Pairing a nanobody loop with an OmpA-like domain

The nanobody covers a surface where an exposed beta strand runs beside a hydrophobic patch on a helix. That surface belongs to the target, an OmpA-like domain-containing protein from Aliarcobacter cryaerophilus. Every structure and binding effect here is computed, and none has been measured.

Target sequence: MPMDNVFAIGKADANQTGKDWLRVLANSLKNKNYKEIKVERHTDNIPINTSSYPSNWELSSARASSAVRFLIENGMDINKIAALGYAETKPLVDNNSDTNRAKNRRVEIIIVGNTDINK

Starting binder: QVQLVESGGGLVQAGGSLRLSCAASGFTVSNYDMRWYRQAPGKEREWVAAIIREGGSTYYADSVKGRFTISRDNAKNTVYLQMNSLKPEDTAVYYCNVRLPIMPGVYLKYWGQGTQVTVSA

Modelled complex:
């Protein structure tokens, strides 16, 4: 049985389990030489339309932003972090079952190592 | 600490071949899906190939099917991309990538620094 996700249904703020994991992540990275951190939030293809979140764009963007703010509060460098909401546009698996839709409802935290990337 | 280091890029004439390597540390490559991506100047990064954990099934973008082969050497903890019949449109920085599941619904994605492939006409 899968564990609870990072966010409660219909809410942008991380639940306690999500906060605990984000705090552990921030602590593990604050002394590391990274170039940037990106927090990507993805939804399944089920439409949402609430007063707070008219679409999966608003929901995914708000959840990504909430996670970024929490990581900054826990020591991540504000100049090296970004929030991205993708709604349902980047599924990990086809949205053809409840199991697969659950896999698409996810957060991906992108860690880009400090490299000498020519511009 | 997780690290991915790509190598094997270079300048090659159209029709030629190159083999890219992605040396991994901090995790065992056979336990996770491993992927190659590429990014040409001024374009978005695009997926190229994947090798799935366990049985090692492989998948390719249509633009490279039949020309590129992804493989892994578990003893060296390394993933390879064999690129044959190279075309100028294959010119890009090539990156390997791993997505590590941390808990249900949470992943960490690591990228290497990339290796440049330039295919001259």
């Amino acid at each position: 049985m899968p564990m609870d996700n990072v966010f409660a249904i219909g809410k942008a703020d991380a639940n306690q389990t999500g906060k605990d994991w984000l705090r552990v992540l921030a602590n593990s990275l604050k002394n590391k030489n990274y170039k940037e951190i990106k927090v990507e939030r993805h939804t399944d293809n089920i439409p949402i339309n609430t007063s707070s979140y008219p679409s999966n764009w608003e929901l995914s963007s708000a959840r990504a932003s909430s996670a970024v703010r929490f990581l900054i509060e826990n020591g991540m460098d504000i100049n090296k972090i970004a929030a991205l909401g993708y709604a349902e546009t980047k599924p990990l698996v086809d949205n053809n079952s409840d199991t697969n839709r659950a896999k698409n409802r996810r957060v991906e935290i992108i860690i880009v190592g400090n490299t000498d990337i020519n511009k | 600490q997780v690290q991915l280091v790509e190598s094997g890029g270079g300048l090659v004439q159209a029709g030629g071949s190159l083999r890219l390597s992605c040396a991994a540390s901090g995790f065992t490559v056979s336990n996770y899906d491993m992927r190659w991506y590429r990014q040409a100047p001024g374009k978005e990064r695009e997926w190229v190939a994947a090798i799935i954990r366990e049985g090692g099934s492989t998948y390719y973008a249509d633009s490279v099917k039949g020309r590129f082969t992804i493989s892994r050497d578990n003893a060296k903890n390394t993933v390879y991309l064999q690129m044959n019949s190279l075309k100028p449109e294959d010119t890009a920085v090539y990156y390997c990538n791993v997505r590590l599941p941390i808990m249900p619904g949470v992943y960490l994605k690591y990228w290497g620094q990339g290796t440049q492939v330039t295919v001259s006409a």

Numbering is sequential along each chain and follows no antibody scheme. Initially, the binder's CDR3 loop pairs its backbone with target Val107, Ile109 and Ile111, while also touching Trp21 and Leu25 on the target helix. Each variant is made from and compared with the reference, the best design so far.

1. Problem: Binder Ile102, in CDR3, rests against target Trp21. Does I102P cost us anything in binding? Solution: No, it gains predicted binding and becomes the reference. Proline still touches target Trp21, while binder Met103 gains contact with target Asn5 and binder Val106 leaves target Val107. The rigid ring may steady a useful bend in the loop.

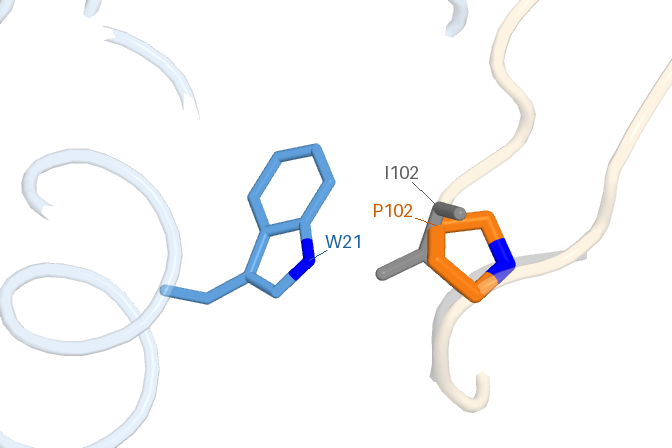
I102P beside target Trp21, with the old side chain gray, the new one orange and target residues blue. Throughout, dashed lines are the polar contacts of just the one model drawn; the text counts only contacts that most of the models share.

2. Problem: In CDR3, binder Gly105 makes a backbone hydrogen bond with target Val107. Binder Lys109 forms a salt bridge with target Glu108, touches Ile110 and pairs with the backbone of Ile109 and Ile111. Does G105Q+K109E disrupt association? Solution: Yes, predicted association is severely disrupted, and the reference stays. No reliable pose emerges. Glutamate may repel target Glu108, or glutamine may crowd the strand, but their effects cannot be separated.

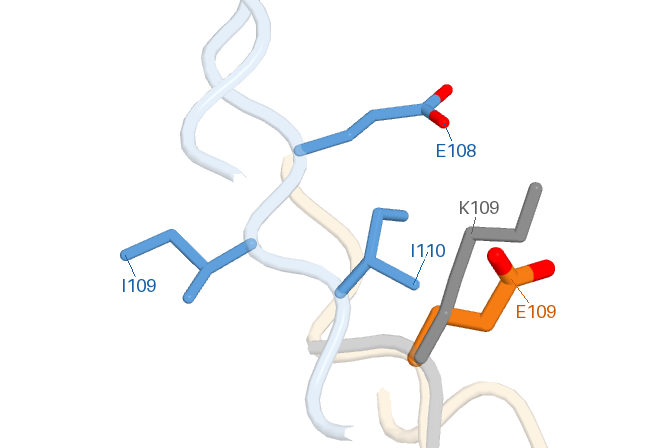
K109E laid onto the earlier pose, with target Glu108, Ile109 and Ile110.

3. Problem: Binder Pro104 hydrogen-bonds through its backbone to target Asn5. Binder Tyr107 pairs with the strand, as Gly105 and Lys109 do, and covers target Leu92, Arg106 and Glu108. Should I expect P104Q+G105V+Y107F+K109E to boost binding? Solution: No, expect a steep decline, so the reference stands. The binder cannot be placed with confidence. Losing the glycine and adding glutamate recur from variant 2, making both suspects, though neither is isolated.

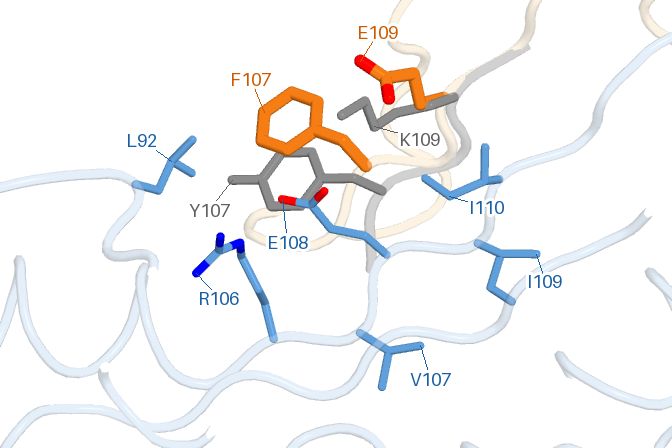
Y107F+K109E laid onto the earlier pose, with target Leu92 and Arg106 through Ile110.

4. Problem: The ring of binder Tyr107 lies across target Leu92, Arg106 and Glu108. Does Y107V cost us any binding? Solution: No cost; predicted binding holds, and the reference is unchanged. Valine keeps only the Glu108 contact of those three, plus the backbone bonds to target Val107 and Ile109. Strand pairing probably matters more here than the aromatic ring.

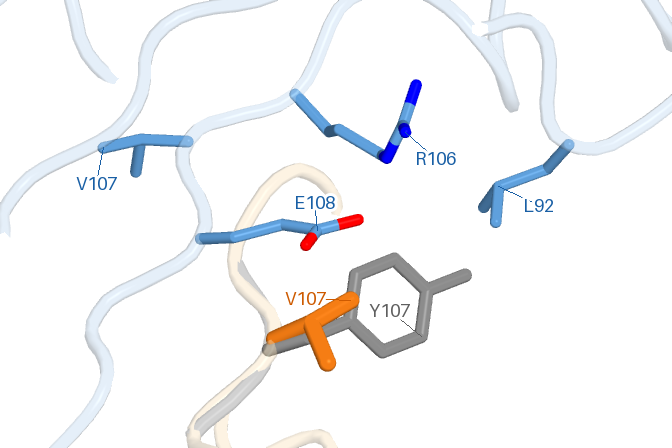
Y107V with target Leu92, Arg106, Val107 and Glu108.

5. Problem: Binder Pro102 meets target Trp21, and binder Pro104 bonds to target Asn5. Further along CDR3, Leu108 nestles among target Trp21, Leu25 and Ile109, and binder Tyr110 touches target Ile111. Does P102N+P104L+L108F+Y110R disrupt association? Solution: Yes, modelled association suffers greatly, and the variant is dropped. There is no dependable pose to inspect. Removing two prolines may loosen the loop while the other replacements disturb hydrophobic packing.

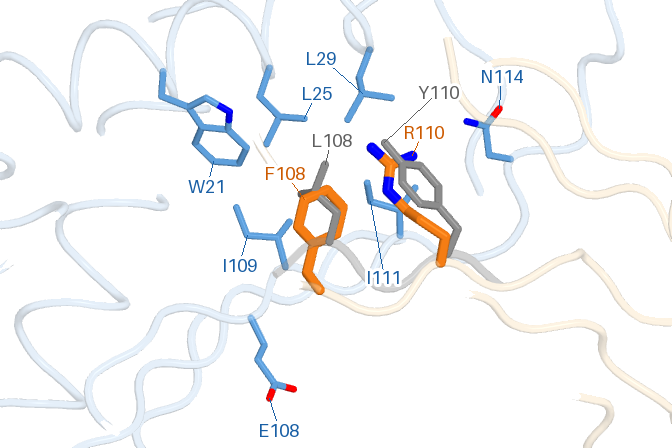
L108F+Y110R laid onto the earlier pose, with target residues including Trp21, Leu25, Ile109 and Ile111.

6. Problem: Binder Arg99, early in CDR3, only grazes target Leu92. Should I expect R99Q to boost binding? Solution: No, expect essentially no change, and the reference keeps arginine. Glutamine finds no lasting target contact, which suggests that the original touch contributes little.

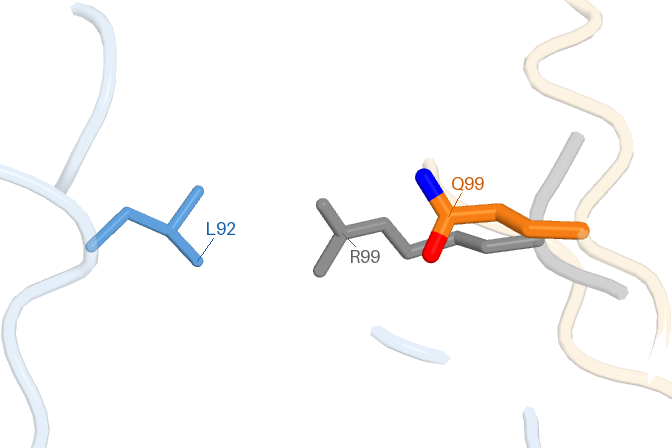
R99Q with target Leu92.

7. Problem: Binder Lys109 pairs with the strand, touches target Ile110 and offsets the charge of target Glu108. Does K109N cost us anything? Solution: No, it gains predicted binding and becomes the reference. The salt bridge goes, but asparagine retains the Ile110 contact and backbone bonds to target Ile109 and Ile111. Binder Arg99 now leans on target Leu92, near the like-charged target Arg106. A short, neutral side chain may fit more easily, though the contacts do not clearly explain the gain.

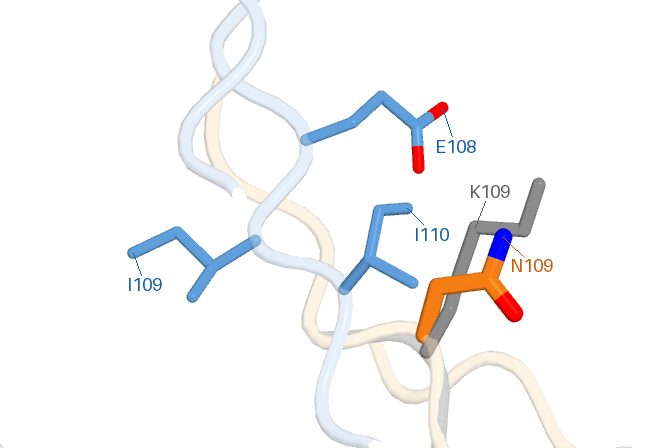
K109N with target Glu108, Ile109 and Ile110.

8. Problem: Binder Gly55 sits in CDR2, without persistent target contact. Does G55D disrupt association? Solution: No, computed association is essentially unaffected, and the reference stays. Aspartate also finds no partner, so its charge is probably too remote to matter.

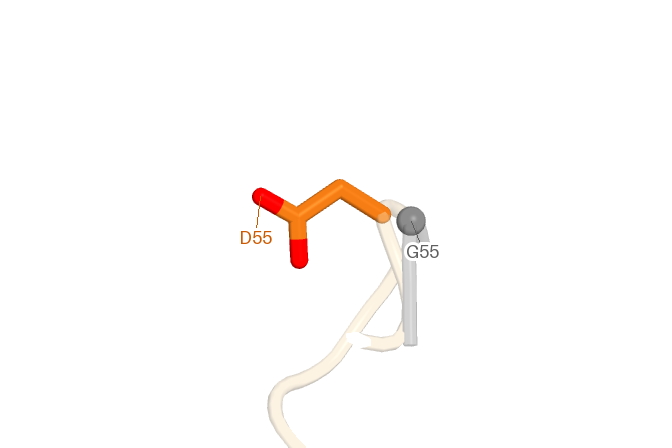
G55D, with no target residue near enough to draw.

9. Problem: Binder Pro102 sits against target Trp21. Should I expect P102Y to boost binding? Solution: No, expect a large decline; the reference keeps proline. The binder adopts a different pose, with tyrosine touching target Leu25, Ser28, Leu29 and Ile111 and hydrogen-bonding to Ser28. The bulky ring may not fit where proline and isoleucine do, and its new contacts apparently fail to compensate.

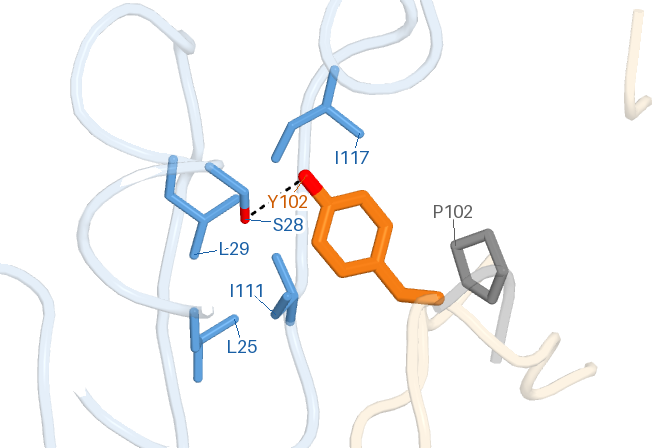
P102Y with the old binder laid onto the new pose, showing target Leu25, Ser28, Leu29, Ile111 and Ile117.

10. Problem: Binder Ile52, in CDR2, has no regular target partner, while binder Tyr107 still covers target Leu92, Arg106 and Glu108. Does I52K+Y107V cost us binding? Solution: No, predicted binding improves, and both replacements enter the reference. Lysine makes no lasting contact, and valine keeps the strand pairing and touches target Glu108. Binder Asn109 now touches and hydrogen-bonds to that glutamate, while binder Arg99 leaves target Leu92. Removing the ring may improve access to the glutamate, but Y107V alone is neutral in variant 4, so credit remains uncertain.

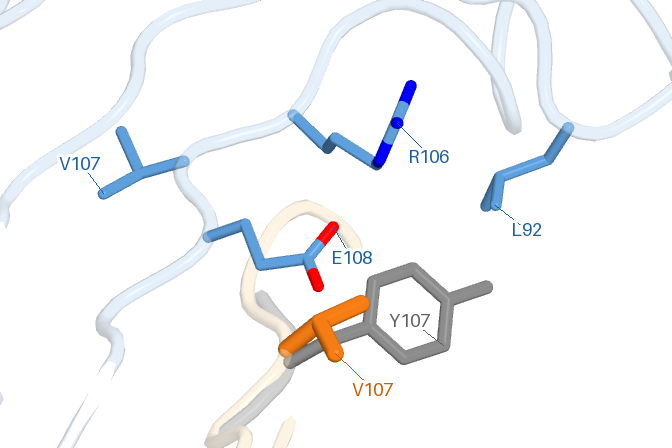
Y107V beside target Leu92, Arg106, Val107 and Glu108.

11. Problem: Target Glu108 now has a salt bridge from binder Arg99, packing from binder Val107 and a hydrogen bond from binder Asn109. Binder Leu108 meets target Trp21, Leu25 and Ile109. Does R99H+V107Q+L108F+N109K disrupt association? Solution: Yes, predicted association weakens, and the reference stands. Histidine loses the salt bridge, lysine forms its own, and glutamine keeps valine's contacts. Phenylalanine trades target Trp21 for Ile111, and binder Val106 also loses Trp21. Poorer helix packing or the return of lysine may outweigh contacts gained elsewhere, with target Asn5, Thr17 and Asn114.

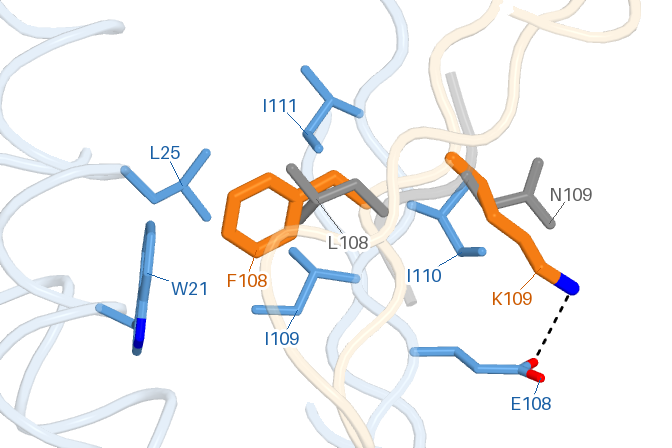
L108F+N109K with target Trp21, Leu25 and Glu108 through Ile111.

12. Problem: Binder Val107 and Asn109 both touch target Glu108, the latter with a hydrogen bond. Should I expect V107I+N109S to boost binding? Solution: No, expect about the same binding; neither replacement is kept. Isoleucine reproduces valine's contacts. Serine lets go of target Glu108 but retains target Ile110 and the backbone pairing, suggesting that the side-chain hydrogen bond is dispensable.

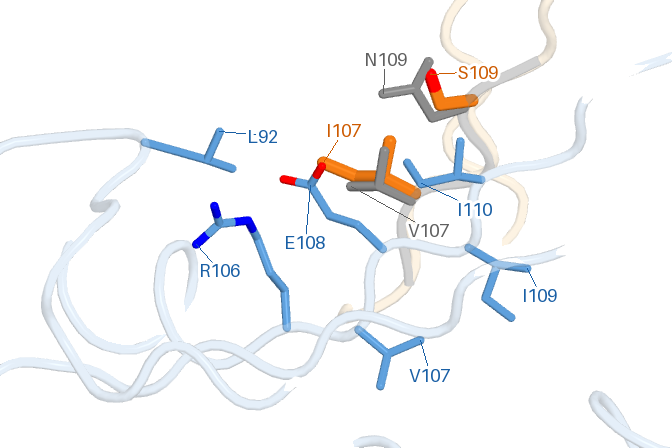
V107I+N109S with target Leu92 and Arg106 through Ile110.

13. Problem: Binder Ser30 in CDR1 and Pro101 in CDR3 lack stable target contacts. Binder Arg99 bridges to target Glu108, and binder Val106 touches target Trp21. Does S30R+R99K+P101Y+V106I cost us anything? Solution: No, it gains computed binding and becomes the reference. Binder Arg30 and Tyr101 find no steady partners, and Lys99 preserves the salt bridge. Isoleucine reaches target Val6 as well as Trp21, while binder Met103 adds target Thr17. Fuller hydrophobic packing is a plausible cause, although no replacement is tested alone.

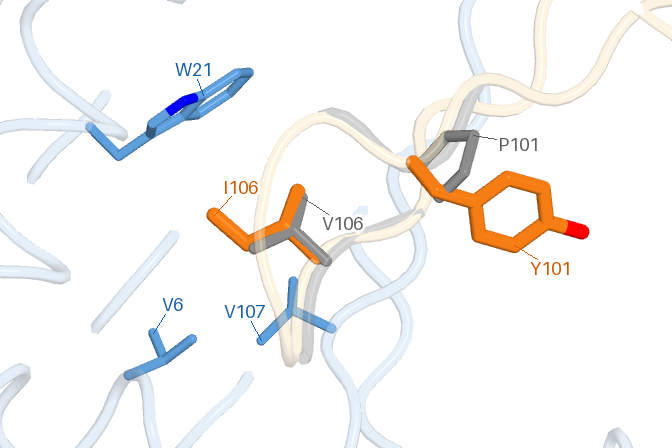
P101Y+V106I with target Val6, Trp21 and Val107.

14. Problem: Binder Pro104 lies against target Asn5. Does P104Q disrupt association? Solution: No, predicted association is about the same, and proline stays. Glutamine keeps that contact and adds hydrogen bonds from its own backbone to target Asn5 and from its side chain to the backbone of target Ala102. These may merely replace bonds to water.

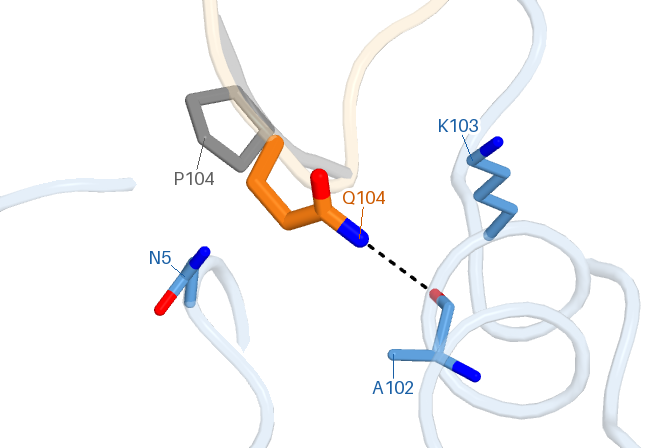
P104Q with target Asn5, Ala102 and Lys103.

15. Problem: Binder Gly105 shares a backbone hydrogen bond with target Val107. Should I expect G105P to boost binding? Solution: No, expect a decline; the reference keeps glycine. Proline preserves the bond and touches target Asp4, Asn5, Val6 and Arg106, but neighbouring contacts rearrange, and binder Met103 loses target Thr17. Glycine's small size or flexibility may help the loop settle onto the strand, consistent with variants 2 and 3.

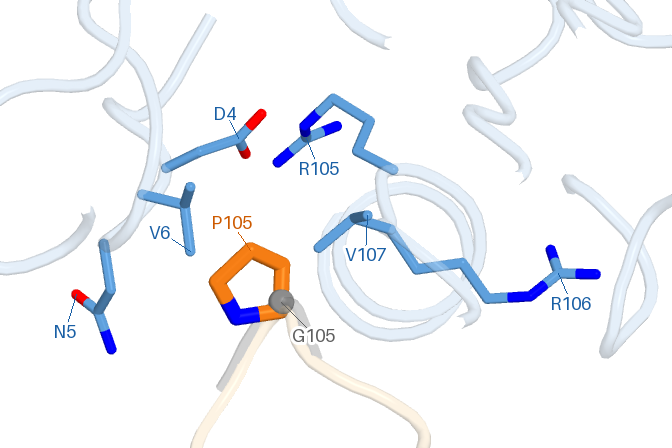
G105P with target Asp4, Asn5, Val6, Arg105, Arg106 and Val107.

16. Problem: Binder Val107 pairs with the strand and touches target Arg106 and Glu108. Does V107I cost us binding? Solution: No cost; modelled binding holds, and the reference remains. Isoleucine loses target Arg106 but keeps Glu108 and the backbone bonds. Like valine and tyrosine, it suits a beta strand, which may explain the tolerance.

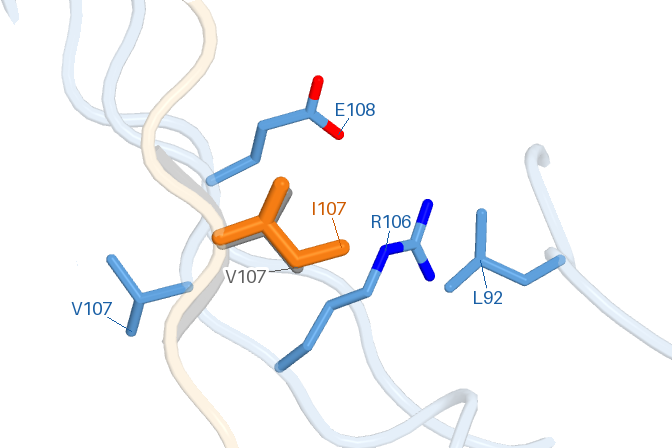
V107I with target Leu92, Arg106, Val107 and Glu108.

The best design overall is variant 13, predicted to bind far better than the start, with a confidently modelled interface. It carries S30R+I52K+R99K+P101Y+I102P+V106I+Y107V+K109N.

Final binder: QVQLVESGGGLVQAGGSLRLSCAASGFTVRNYDMRWYRQAPGKEREWVAAIKREGGSTYYADSVKGRFTISRDNAKNTVYLQMNSLKPEDTAVYYCNVKLYPMPGIVLNYWGQGTQVTVSA

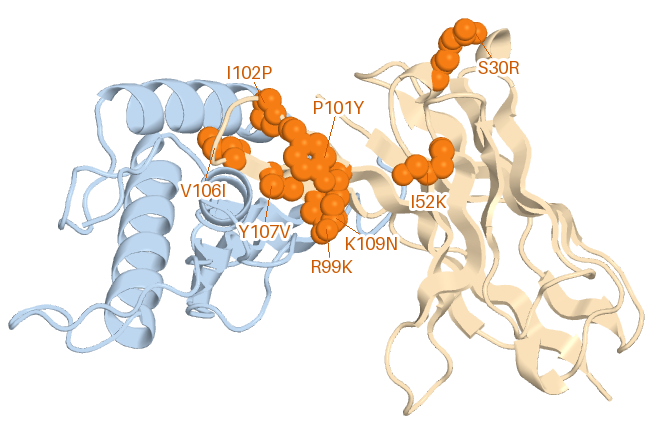
The final complex, with the target pale blue, the binder pale orange and side chains that differ from the start as orange spheres.

The predictions favor a binder that extends the target's sheet. Binder positions 105, 107 and 109, joined by framework Trp111, make backbone bonds along target Val107, Ile109, Ile111 and Gly113. Glycine is preferred at binder 105, while 107 accepts valine, isoleucine or tyrosine. Short, neutral asparagine or serine suits binder 109, and lysine or arginine at binder 99 can pair with target Glu108.

They also favor nonaromatic, hydrophobic side chains around target Trp21, supplied by binder Pro102, Met103, Ile106 and Leu108. The clearest binder replacements to avoid are tyrosine at 102 and proline at 105. Glutamate at 109 and phenylalanine at 108 are suspect too, though both appear only alongside other replacements. Extra contacts alone do not ensure better predicted binding, and preserving the loop's fit against both strand and helix appears to matter more.